# Antibody Fv variants against the KH-like domain of Der

The target was the KH-like domain of the GTPase Der from Mesoplasma florum.

Target sequence: KKIKTSVFNEVLNKAQLINPAPNFNGGRLKIYYGAQVEAYLPTFVLFVNNPDYVHFSYKRFLENQIRLQFGFEGVPMSIIFRERK

Starting Fv, numbered sequentially along each chain: VH: QVQLQQSGPRLVRPSQTLSLTCAISGDSVSSDLVDWSWIRQSPSRGLEWLGRTLYHIGWSNKYAVSVESRITVNPDTSRNQFTLQLNSVTPEDTALYYCARSDLGKASAYSFDYWGQGTLVTVSS VL: QSALTQPASVSGSPGQSITISCTGTSSDDLDWDALHWYQQHPDKAPKVLLYEVSFRPSGVSSRFSGSKSGNTASLTISGLQAEDQADYHCQSLDSDGYRVFGGGTKLTVL

This is the structural model for those sequences.
Amino acid sequence: KKIKTSVFNEVLNKAQLINPAPNFNGGRLKIYYGAQVEAYLPTFVLFVNNPDYVHFSYKRFLENQIRLQFGFEGVPMSIIFRERK
Amino acid sequence: QVQLQQSGPRLVRPSQTLSLTCAISGDSVSSDLVDWSWIRQSPSRGLEWLGRTLYHIGWSNKYAVSVESRITVNPDTSRNQFTLQLNSVTPEDTALYYCARSDLGKASAYSFDYWGQGTLVTVSS
Amino acid sequence: QSALTQPASVSGSPGQSITISCTGTSSDDLDWDALHWYQQHPDKAPKVLLYEVSFRPSGVSSRFSGSKSGNTASLTISGLQAEDQADYHCQSLDSDGYRVFGGGTKLTVL
């Protein structure tokens, strides 16, 4: 199952509006965009201002949003945060 | 700087196996989220993606439907290379073969930023 | 597999602008945000020209620009130069994650 990049980003943008990321490690996470990568398991690469700003609970929130919106309930997934430079 | 160096025979007879090797320098075949692909080019079909190997937590291979019954792409971490095997070749498999890299962890994901030099493989009796 | 259709050839004179199209057969089968362009000079491997529709890698001239509308992506070359004479390929992903290339466009600089 491969999600179109535009659809995935609509979900990411709405998720951030509903639940803005908390301040963590000196800053607030901003997610600019993301894409699904087909790998050993469902994998999503999110391009952010600083990966160190990702709080565990916010990562779990994003996982839950992806599972809910795209039908990955009960499926292990990998979310990778990379700095957009 | 990443460089991809191809090797392998340039003439293969019908029904035999086409085997090519792509040696990597400046990167590792086991680098996380890096796609190591084989692509071929012919006048009749243009560029045609064949398949790839990729490591993220585990190895994952993906092959184009048109060749999936005949193709294998294998990483070799000890020699830092990856290979193409294409079984039961016919003259329609005659093409210029490239290995290529795509870093799926970057914004340029699924674009191929480094290519090998190309190997023209002729399949004929 | 899905076909990406490009014109077989395009020509233009130095200094002019030209546009190369890349058209799919169904918008639901392709990820149009993951559409890339390659330039290929004779006897050379393809080289990334634009990625994700409109982004230029370091070292690519701003004369090259990209856009998309519906199921068509466009590569525009302004200020055409002799060294732009090459083959141009578009590439995207289908809904199953397979890479799909267009048939290629030969650009002739007159």
């Amino acid at each position: 199952k491969k999600i179109k990049t535009s659809v995935f980003n609509e979900v990411l943008n709405k998720a951030q509006l509903i639940n803005p990321a908390p301040n963590f490690n000196g800053g607030r996470l901003k997610i600019y965009y993301g894409a699904q990568v087909e790998a050993y398991l469902p994998t999503f690469v999110l391009f952010v201002n600083n990966p160190d700003y990702v709080h565990f609970s916010y990562k779990r929130f994003l996982e839950n949003q992806i599972r809910l919106q795209f039908g990955f309930e009960g499926v292990p997934m990998s979310i990778i945060f990379r700095e957009r430079k | 700087q990443v460089q991809l160096q191809q090797s392998g025979p340039r003439l293969v007879r019908p029904s035999q196996t086409l085997s090519l090797t792509c040696a990597i320098s400046g990167d590792s075949v086991s680098s996380d989220l890096v796609d190591w692909s084989w692509i071929r080019q012919s006048p009749s079909r243009g560029l045609e993606w064949l398949g790839r190997t990729l490591y993220h937590i585990g190895w994952s291979n993906k092959y184009a439907v048109s060749v999936e019954s005949r193709i294998t792409v294998n990483p070799d971490t000890s020699r830092n290379q990856f290979t193409l095997q294409l079984n039961s070749v016919t003259p329609e498999d005659t093409a210029l073969y490239y290995c290529a890299r795509s870093d799926l962890g970057k914004a340029s994901a699924y674009s191929f930023d480094y290519w090998g030099q190309g190997t023209l493989v002729t399949v004929s009796s | 597999q899905s076909a990406l259709t490009q014109p077989a050839s395009v020509s233009g004179s130095p200094g002019q602008s030209i546009t190369i199209s890349c058209t799919g057969t169904s918008s639901d089968d392709l990820d149009w945000d993951a559409l890339h362009w390659y330039q290929q000079h004779p006897d050379k491997a393809p080289k990334v020209l634009l990625y994700e529709v409109s982004f230029r890698p370091s070292g690519v001239s701003s004369r090259f620009s990209g856009s998309k509308s519906g199921n068509t992506a466009s590569l525009t070359i302004s200020g055409l130069q002799a060294e732009d004479q090459a083959d141009y390929h578009c590439q995207s992903l289908d809904s199953d994650g397979y890479r799909v290339f267009g048939g290629g466009t030969k650009l002739t600089v007159l």

Every structure and binding outcome described here was computationally predicted, not measured.

## Light-chain CDR loops and heavy-chain CDR-H2 and CDR-H3

The first candidate combined heavy-chain S60→L with light-chain D31→Q. S60 had rested against target A39, while D31 had formed a salt bridge with target K2, touched K4 and hydrogen-bonded to T5. Following these substitutions, predicted binding was far weaker, and the starting design remained the parent. The candidate could not be placed reliably on the target. Losing the charge beside K2 was a plausible cause, though neither substitution was tested alone.

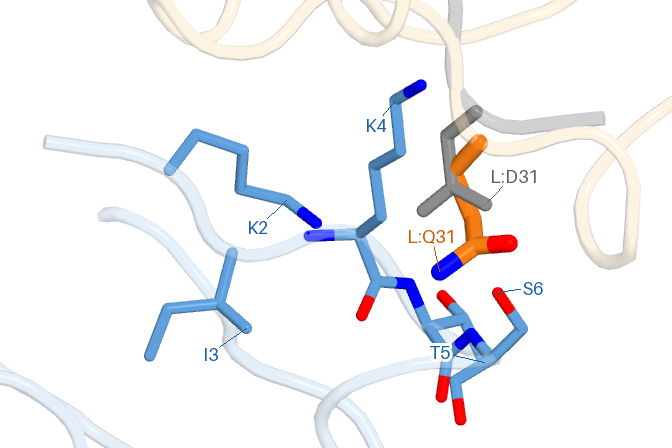
Light-chain D31→Q laid onto the parent's pose near target K2, K4 and T5, with the old side chain gray, the new one orange and target residues blue. In every panel, a dashed line is a polar contact in that particular model; the text follows the consensus of the predictions, so the two can differ.

Light-chain G97→F replaced a CDR-L3 glycine that had only grazed target K2 and E38. Against the parent, the candidate held a large predicted advantage and became the new parent. The phenylalanine lay against target K2, Q36, V37 and E38, and heavy-chain R52 gained a salt bridge with E38. The ring probably filled space that glycine had left empty, covering the valine and the hydrocarbon portions of its polar neighbors.

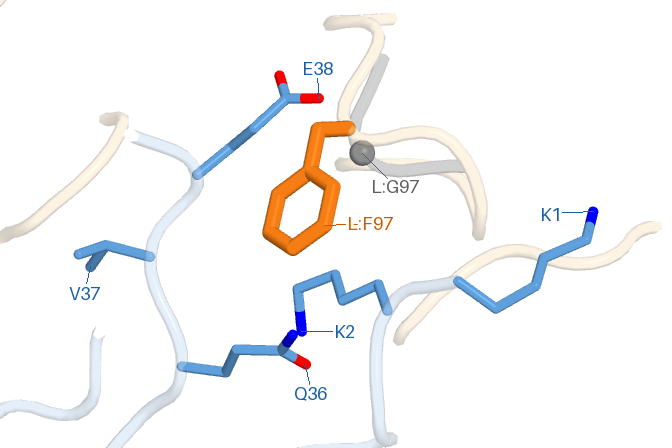
Light-chain G97→F with target K2, Q36, V37 and E38.

Heavy-chain H56→G and G105→L came next. H56 had touched target A39, T43 and I80 and hydrogen-bonded to S78, while the G105 backbone had bonded to target R82. This form was predicted to grip less tightly and was dropped. L105 kept the backbone bond and reached target I80, but G56 merely brushed Y40, and heavy-chain D32 lost its salt bridge to R82. Removing the histidine ring likely cost more than the leucine supplied.

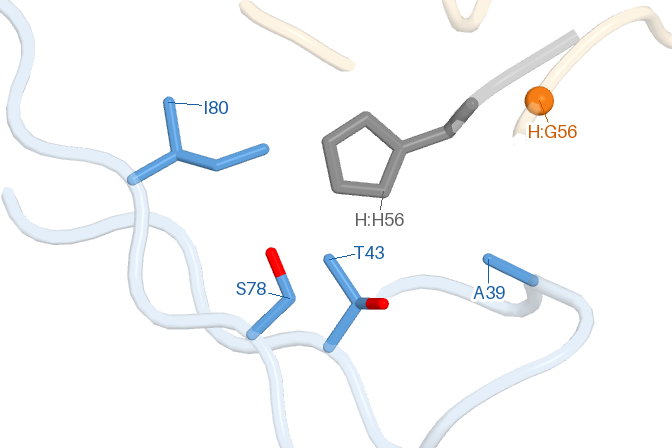
Heavy-chain H56→G with target A39, T43, S78 and I80.

Light-chain L93→V shortened a CDR-L3 side chain that had leaned on target K2. Following the substitution, modelled binding was weaker, so the parent stood. Valine still touched K2, but hydrogen bonds from light-chain S95 to target K1 and from heavy-chain R52 to the target E38 backbone disappeared. The shorter, beta-branched residue may have changed how the surrounding loops sat.

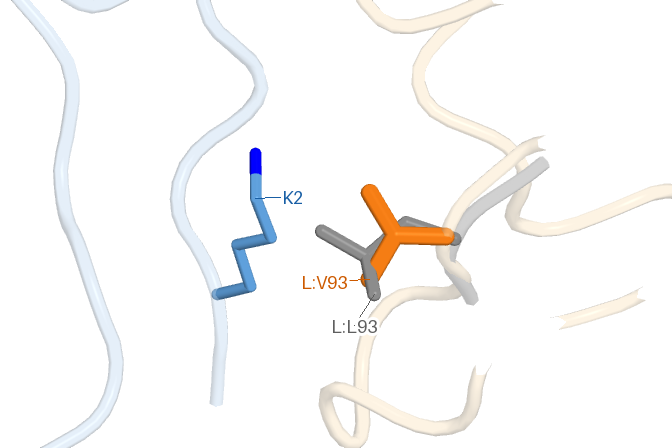
Light-chain L93→V beside target K2.

Light-chain L93→V was then paired with heavy-chain Y110→F in CDR-H3. The leucine had contacted target K2, and the tyrosine had touched V37 and hydrogen-bonded to the E38 backbone. The computed comparison favored the parent. Both new residues touched K2, and F110 kept V37 but, lacking a hydroxyl, made no bond to E38. Because L93→V had been unfavorable alone, the cost of losing that hydroxyl remained unclear.

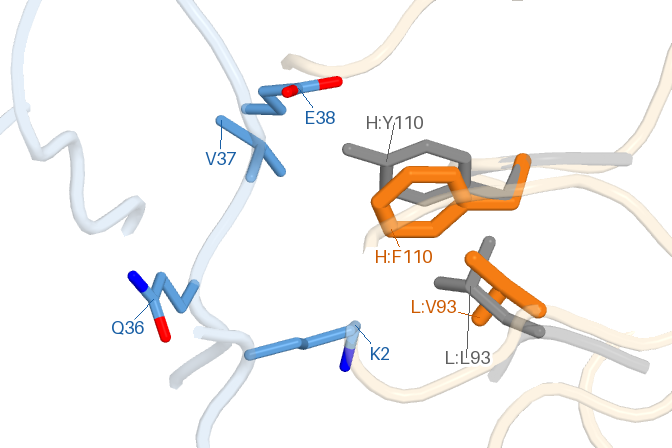
Heavy-chain Y110→F and light-chain L93→V with target K2, V37 and E38.

## CDR-H2 and the target's E38–L41 loop

Heavy-chain L54→Y accompanied light-chain D94→Y in CDR-L3. L54 had sat against target A39, and D94 had scarcely reached K2. This form gripped far less tightly in the prediction and was set aside. Y54 hydrogen-bonded to the target E38 backbone, heavy-chain R52 lost its own bond there, and heavy-chain H56 came away from A39 and T43. Y94 stayed peripheral. Crowding in CDR-H2 was one possible cause, and loss of an acidic group near target K2 was another.

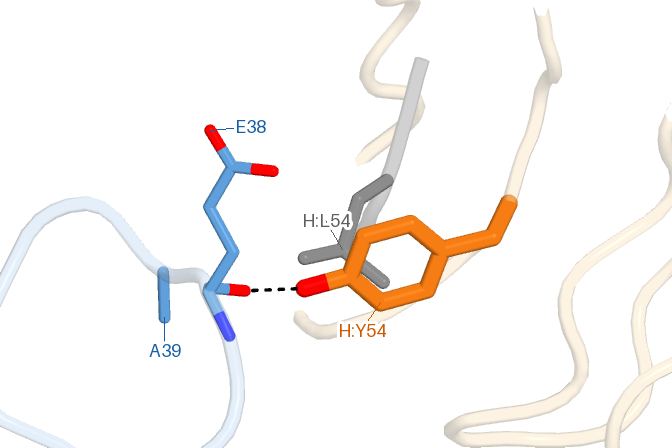
Heavy-chain L54→Y with target E38 and A39.

The next candidate carried heavy-chain I57→T and light-chain S95→P. I57 had contacted target L41, while S95 had hydrogen-bonded to K1 and, backbone to backbone, to K2. Following these substitutions, the Fv was expected to bind more weakly, and neither was kept. Proline preserved the backbone bond but lost the K1 bond, and threonine only skimmed target Y40 and L41. Either the reduced hydrophobic contact or the missing serine hydroxyl could have been responsible.

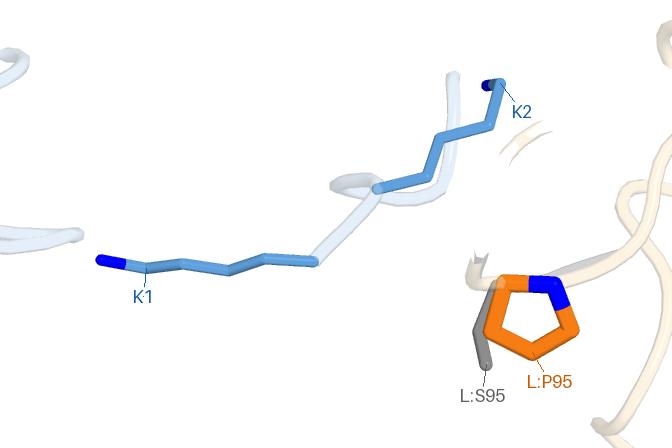
Light-chain S95→P with target K1 and K2.

Heavy-chain L54→M and H56→E changed residues that had both touched target A39, with H56 also reaching T43, S78 and I80. The predicted advantage stayed with the parent. M54 hardly met the target, while E56 kept A39 and bonded to the Y40 backbone but left the strand residues. Heavy-chain I57 also lost target L41. A flexible, charged glutamate seemed a poor replacement for a ring on this partly nonpolar surface, although methionine may have contributed.

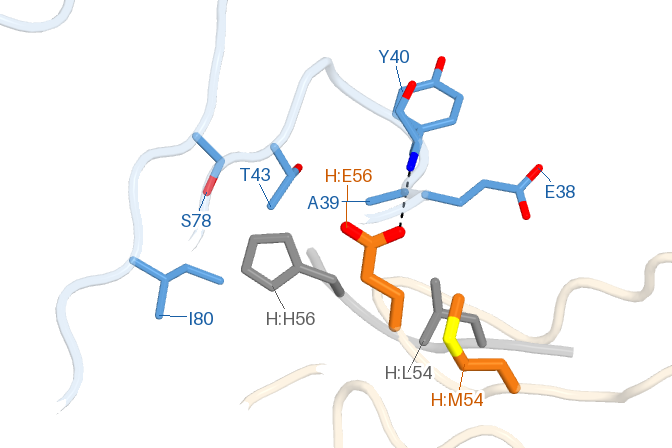
Heavy-chain L54→M and H56→E with target E38, A39, Y40, T43, S78 and I80.

## The light chain and the target's N-terminus

Light-chain D33→L altered a CDR-L1 residue lying against T5 in a target helix. The leucine form had a looser predicted grip and was discarded. It still touched T5, but light-chain S95 and D96 lost their polar links to target K1, while heavy-chain H56 and S60 gained some packing. The local contact did not explain the result, which may have reflected a shift elsewhere in the light chain.

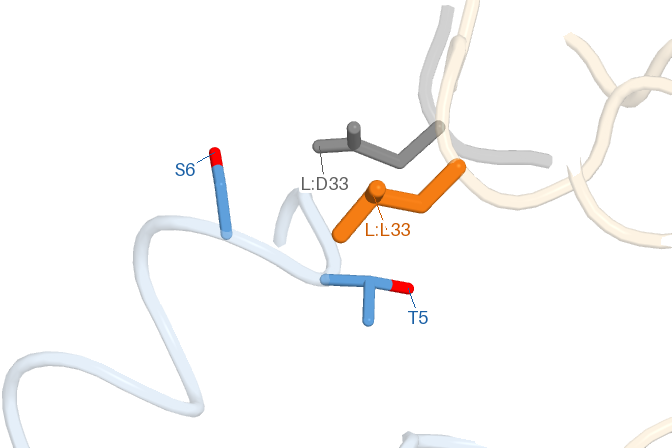
Light-chain D33→L with target T5 and S6.

Heavy-chain H56→F was combined with light-chain F97→L. The histidine had touched target A39, T43 and I80 and bonded to S78, and the phenylalanine had spanned K2 and Q36 through E38. Following the exchange, computed binding was far weaker, leaving the parent in place. No dependable binding arrangement emerged. Phenylalanine lacks histidine's hydrogen-bonding groups and leucine offers less surface than an aromatic ring, so both substitutions could have mattered.

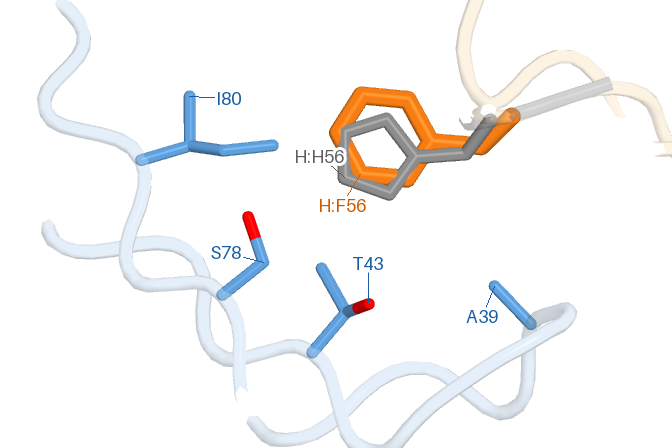
Heavy-chain H56→F with target A39, T43, S78 and I80.

Light-chain L93→W and F97→R replaced residues that had both rested on target K2, with F97 also covering Q36 through E38. In predicted binding, the parent came out ahead. Tryptophan retained K2, but arginine found no stable partner, even with acidic E38 nearby, and heavy-chain R52 lost its salt bridge to that residue. The site appeared to favor packing over added positive charge, though tryptophan's share was unknown.

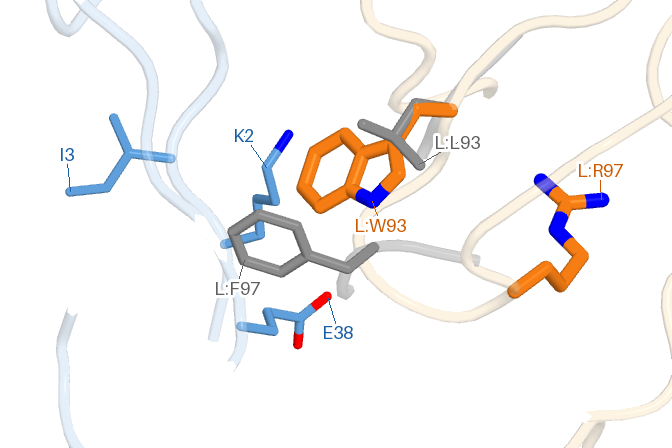
Light-chain L93→W and F97→R near target K2, I3 and E38, with the parent laid onto the candidate's pose.

Light-chain S95→D put an acid where serine had hydrogen-bonded to target K1 and the K2 backbone. This form was modelled to grip about as tightly as the parent and was not adopted. Aspartate kept the backbone bond and formed a salt bridge with K1, but neighboring light-chain D96 lost its own. The lysine had apparently just traded partners.

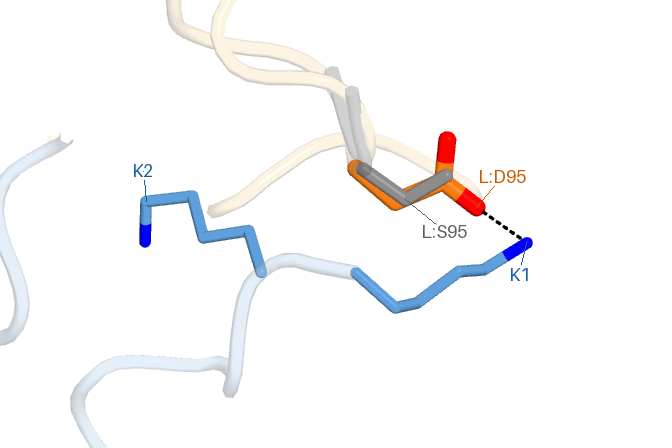
Light-chain S95→D with target K1 and K2.

## The target's strands and adjoining loop

Heavy-chain A107→P in CDR-H3 came with light-chain A34→Q in CDR-L1. A107 had lightly brushed target Y33 and F47, and A34 had made no consistent contact. Following these substitutions, predicted binding was stronger, and the candidate became the parent. Proline settled against F47, and glutamine hydrogen-bonded to Y33. Proline may also have stiffened its loop, while glutamine supplied polar reach that alanine lacked, but their contributions could not be separated.

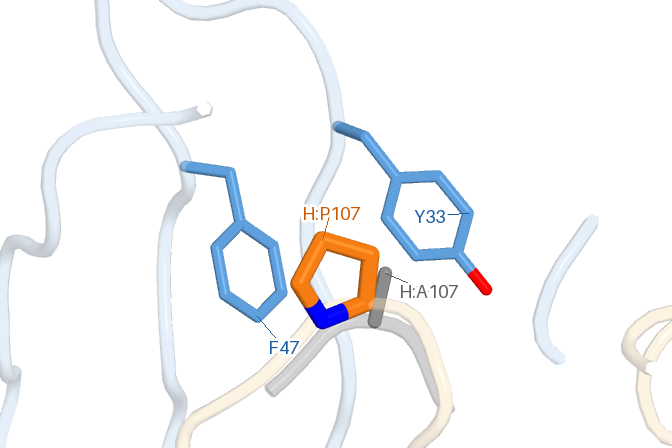
Heavy-chain A107→P with target Y33 and F47.

Heavy-chain L54→N and G105→I changed the leucine on target A39 and the glycine whose backbone had bonded to R82. The computed comparison was roughly a tie, and the parent was retained. N54 bonded to the target E38 backbone as heavy-chain R52 lost that bond. I105 lay against R82 without the hydrogen bond, and the heavy-chain D32 salt bridge disappeared. New packing elsewhere, on target V37, Y40 and T43, may have offset the losses.

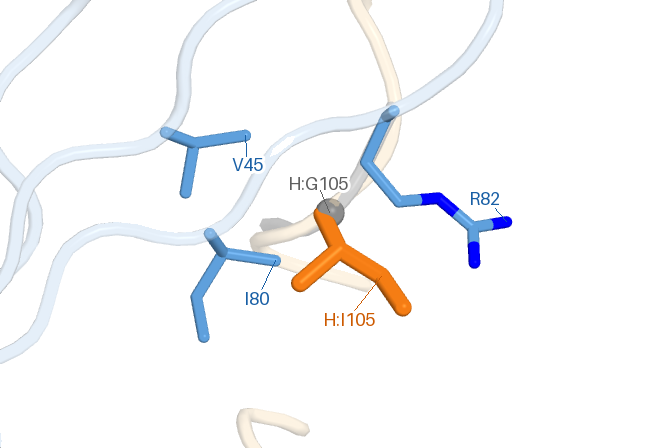
Heavy-chain G105→I with target V45, I80 and R82.

Light-chain F55→K changed a CDR-L2 residue with no lasting target contact. The lysine form was predicted to hold about as tightly and was not carried forward. K55 only grazed target Y33, and light-chain E52 lost its hydrogen bond to that tyrosine. The position probably lay too near the rim to matter much.

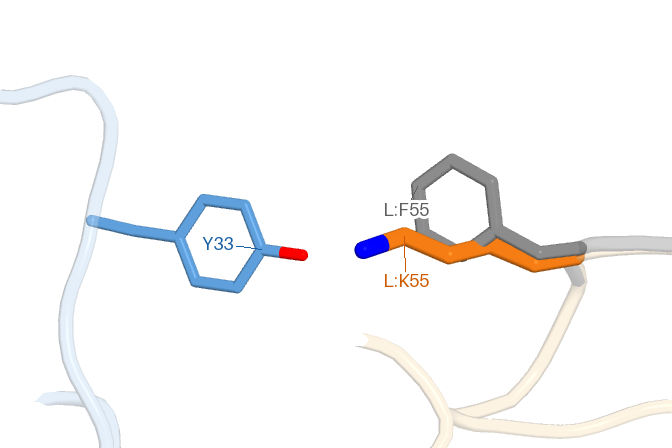
Light-chain F55→K beside target Y33.

Heavy-chain S108→G and A109→V altered adjacent CDR-H3 residues, neither of which had consistently reached the target. Following the pair, modelled binding was stronger, making this candidate the parent. Valine met target F47, while glycine only brushed Y33. Heavy-chain Y110 and light-chain F97 regained contact with target V37, and light-chain Q34 bonded to K2. The larger nonpolar side chain plausibly suited F47, and glycine may have let the loop adjust, but neither was tested alone.

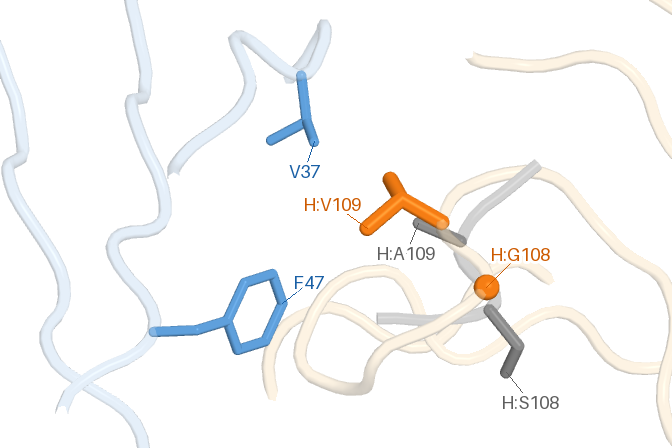
Heavy-chain S108→G and A109→V with target V37 and F47.

Heavy-chain R52→Y was paired with H56→D on the same loop. R52 had held target E38 through a salt bridge and a backbone hydrogen bond, and H56 had engaged A39, T43, S78 and I80. The predicted advantage went to the parent. Tyrosine hydrogen-bonded to E38 but could not pair with its charge, and aspartate contacted target Y40 instead of the histidine's partners. Either loss might have explained the decline.

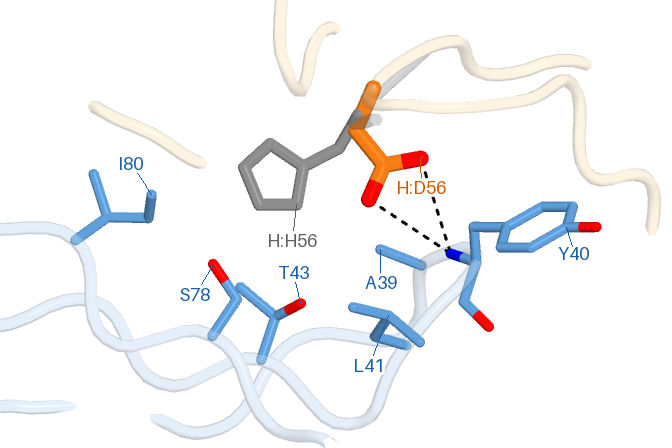
Heavy-chain H56→D with target A39, Y40, T43, S78 and I80.

## The whole interface

The best design carried light-chain A34→Q and G97→F with heavy-chain A107→P, S108→G and A109→V. Its predicted binding was far better than that of the starting Fv, and its interface was modelled with confidence.

Final Fv: VH: QVQLQQSGPRLVRPSQTLSLTCAISGDSVSSDLVDWSWIRQSPSRGLEWLGRTLYHIGWSNKYAVSVESRITVNPDTSRNQFTLQLNSVTPEDTALYYCARSDLGKPGVYSFDYWGQGTLVTVSS VL: QSALTQPASVSGSPGQSITISCTGTSSDDLDWDQLHWYQQHPDKAPKVLLYEVSFRPSGVSSRFSGSKSGNTASLTISGLQAEDQADYHCQSLDSDFYRVFGGGTKLTVL

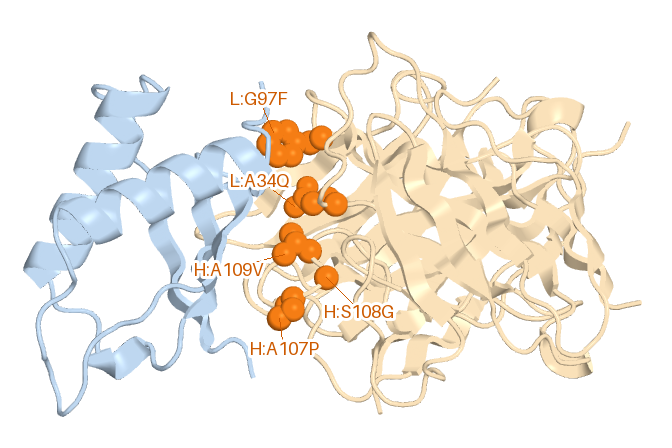
The final complex, with the target pale blue, the binder pale orange and side chains that differ from the start as orange spheres.

The predictions most clearly favored phenylalanine at light-chain 97, spanning target K2 and Q36 through E38, with leucine preferred to valine at light-chain 93. They also favored compact nonpolar residues at heavy-chain 107 and 109 against target F47, introduced alongside light-chain Q34 and heavy-chain G108, respectively.

The favored designs matched target charges, placing light-chain D31 and D96 at K2 and K1, heavy-chain D32 at R82, and heavy-chain R52 and K62 at E38. They kept hydrophobic heavy-chain I57 on target L41, and heavy-chain H56, whose ring both packed against the target and hydrogen-bonded to S78. Every candidate lacking that histidine fared worse, although each carried a second substitution.

The predictions argued against leucine at light-chain 33 and, less certainly because the substitutions were paired, against tyrosine at heavy-chain 54 or the removal of light-chain D31. Exchanging one contact for a similar one, as with another acid beside target K1, brought no predicted benefit. The computed gains came where small residues with little target contact were enlarged to reach it while most existing contacts stayed in place.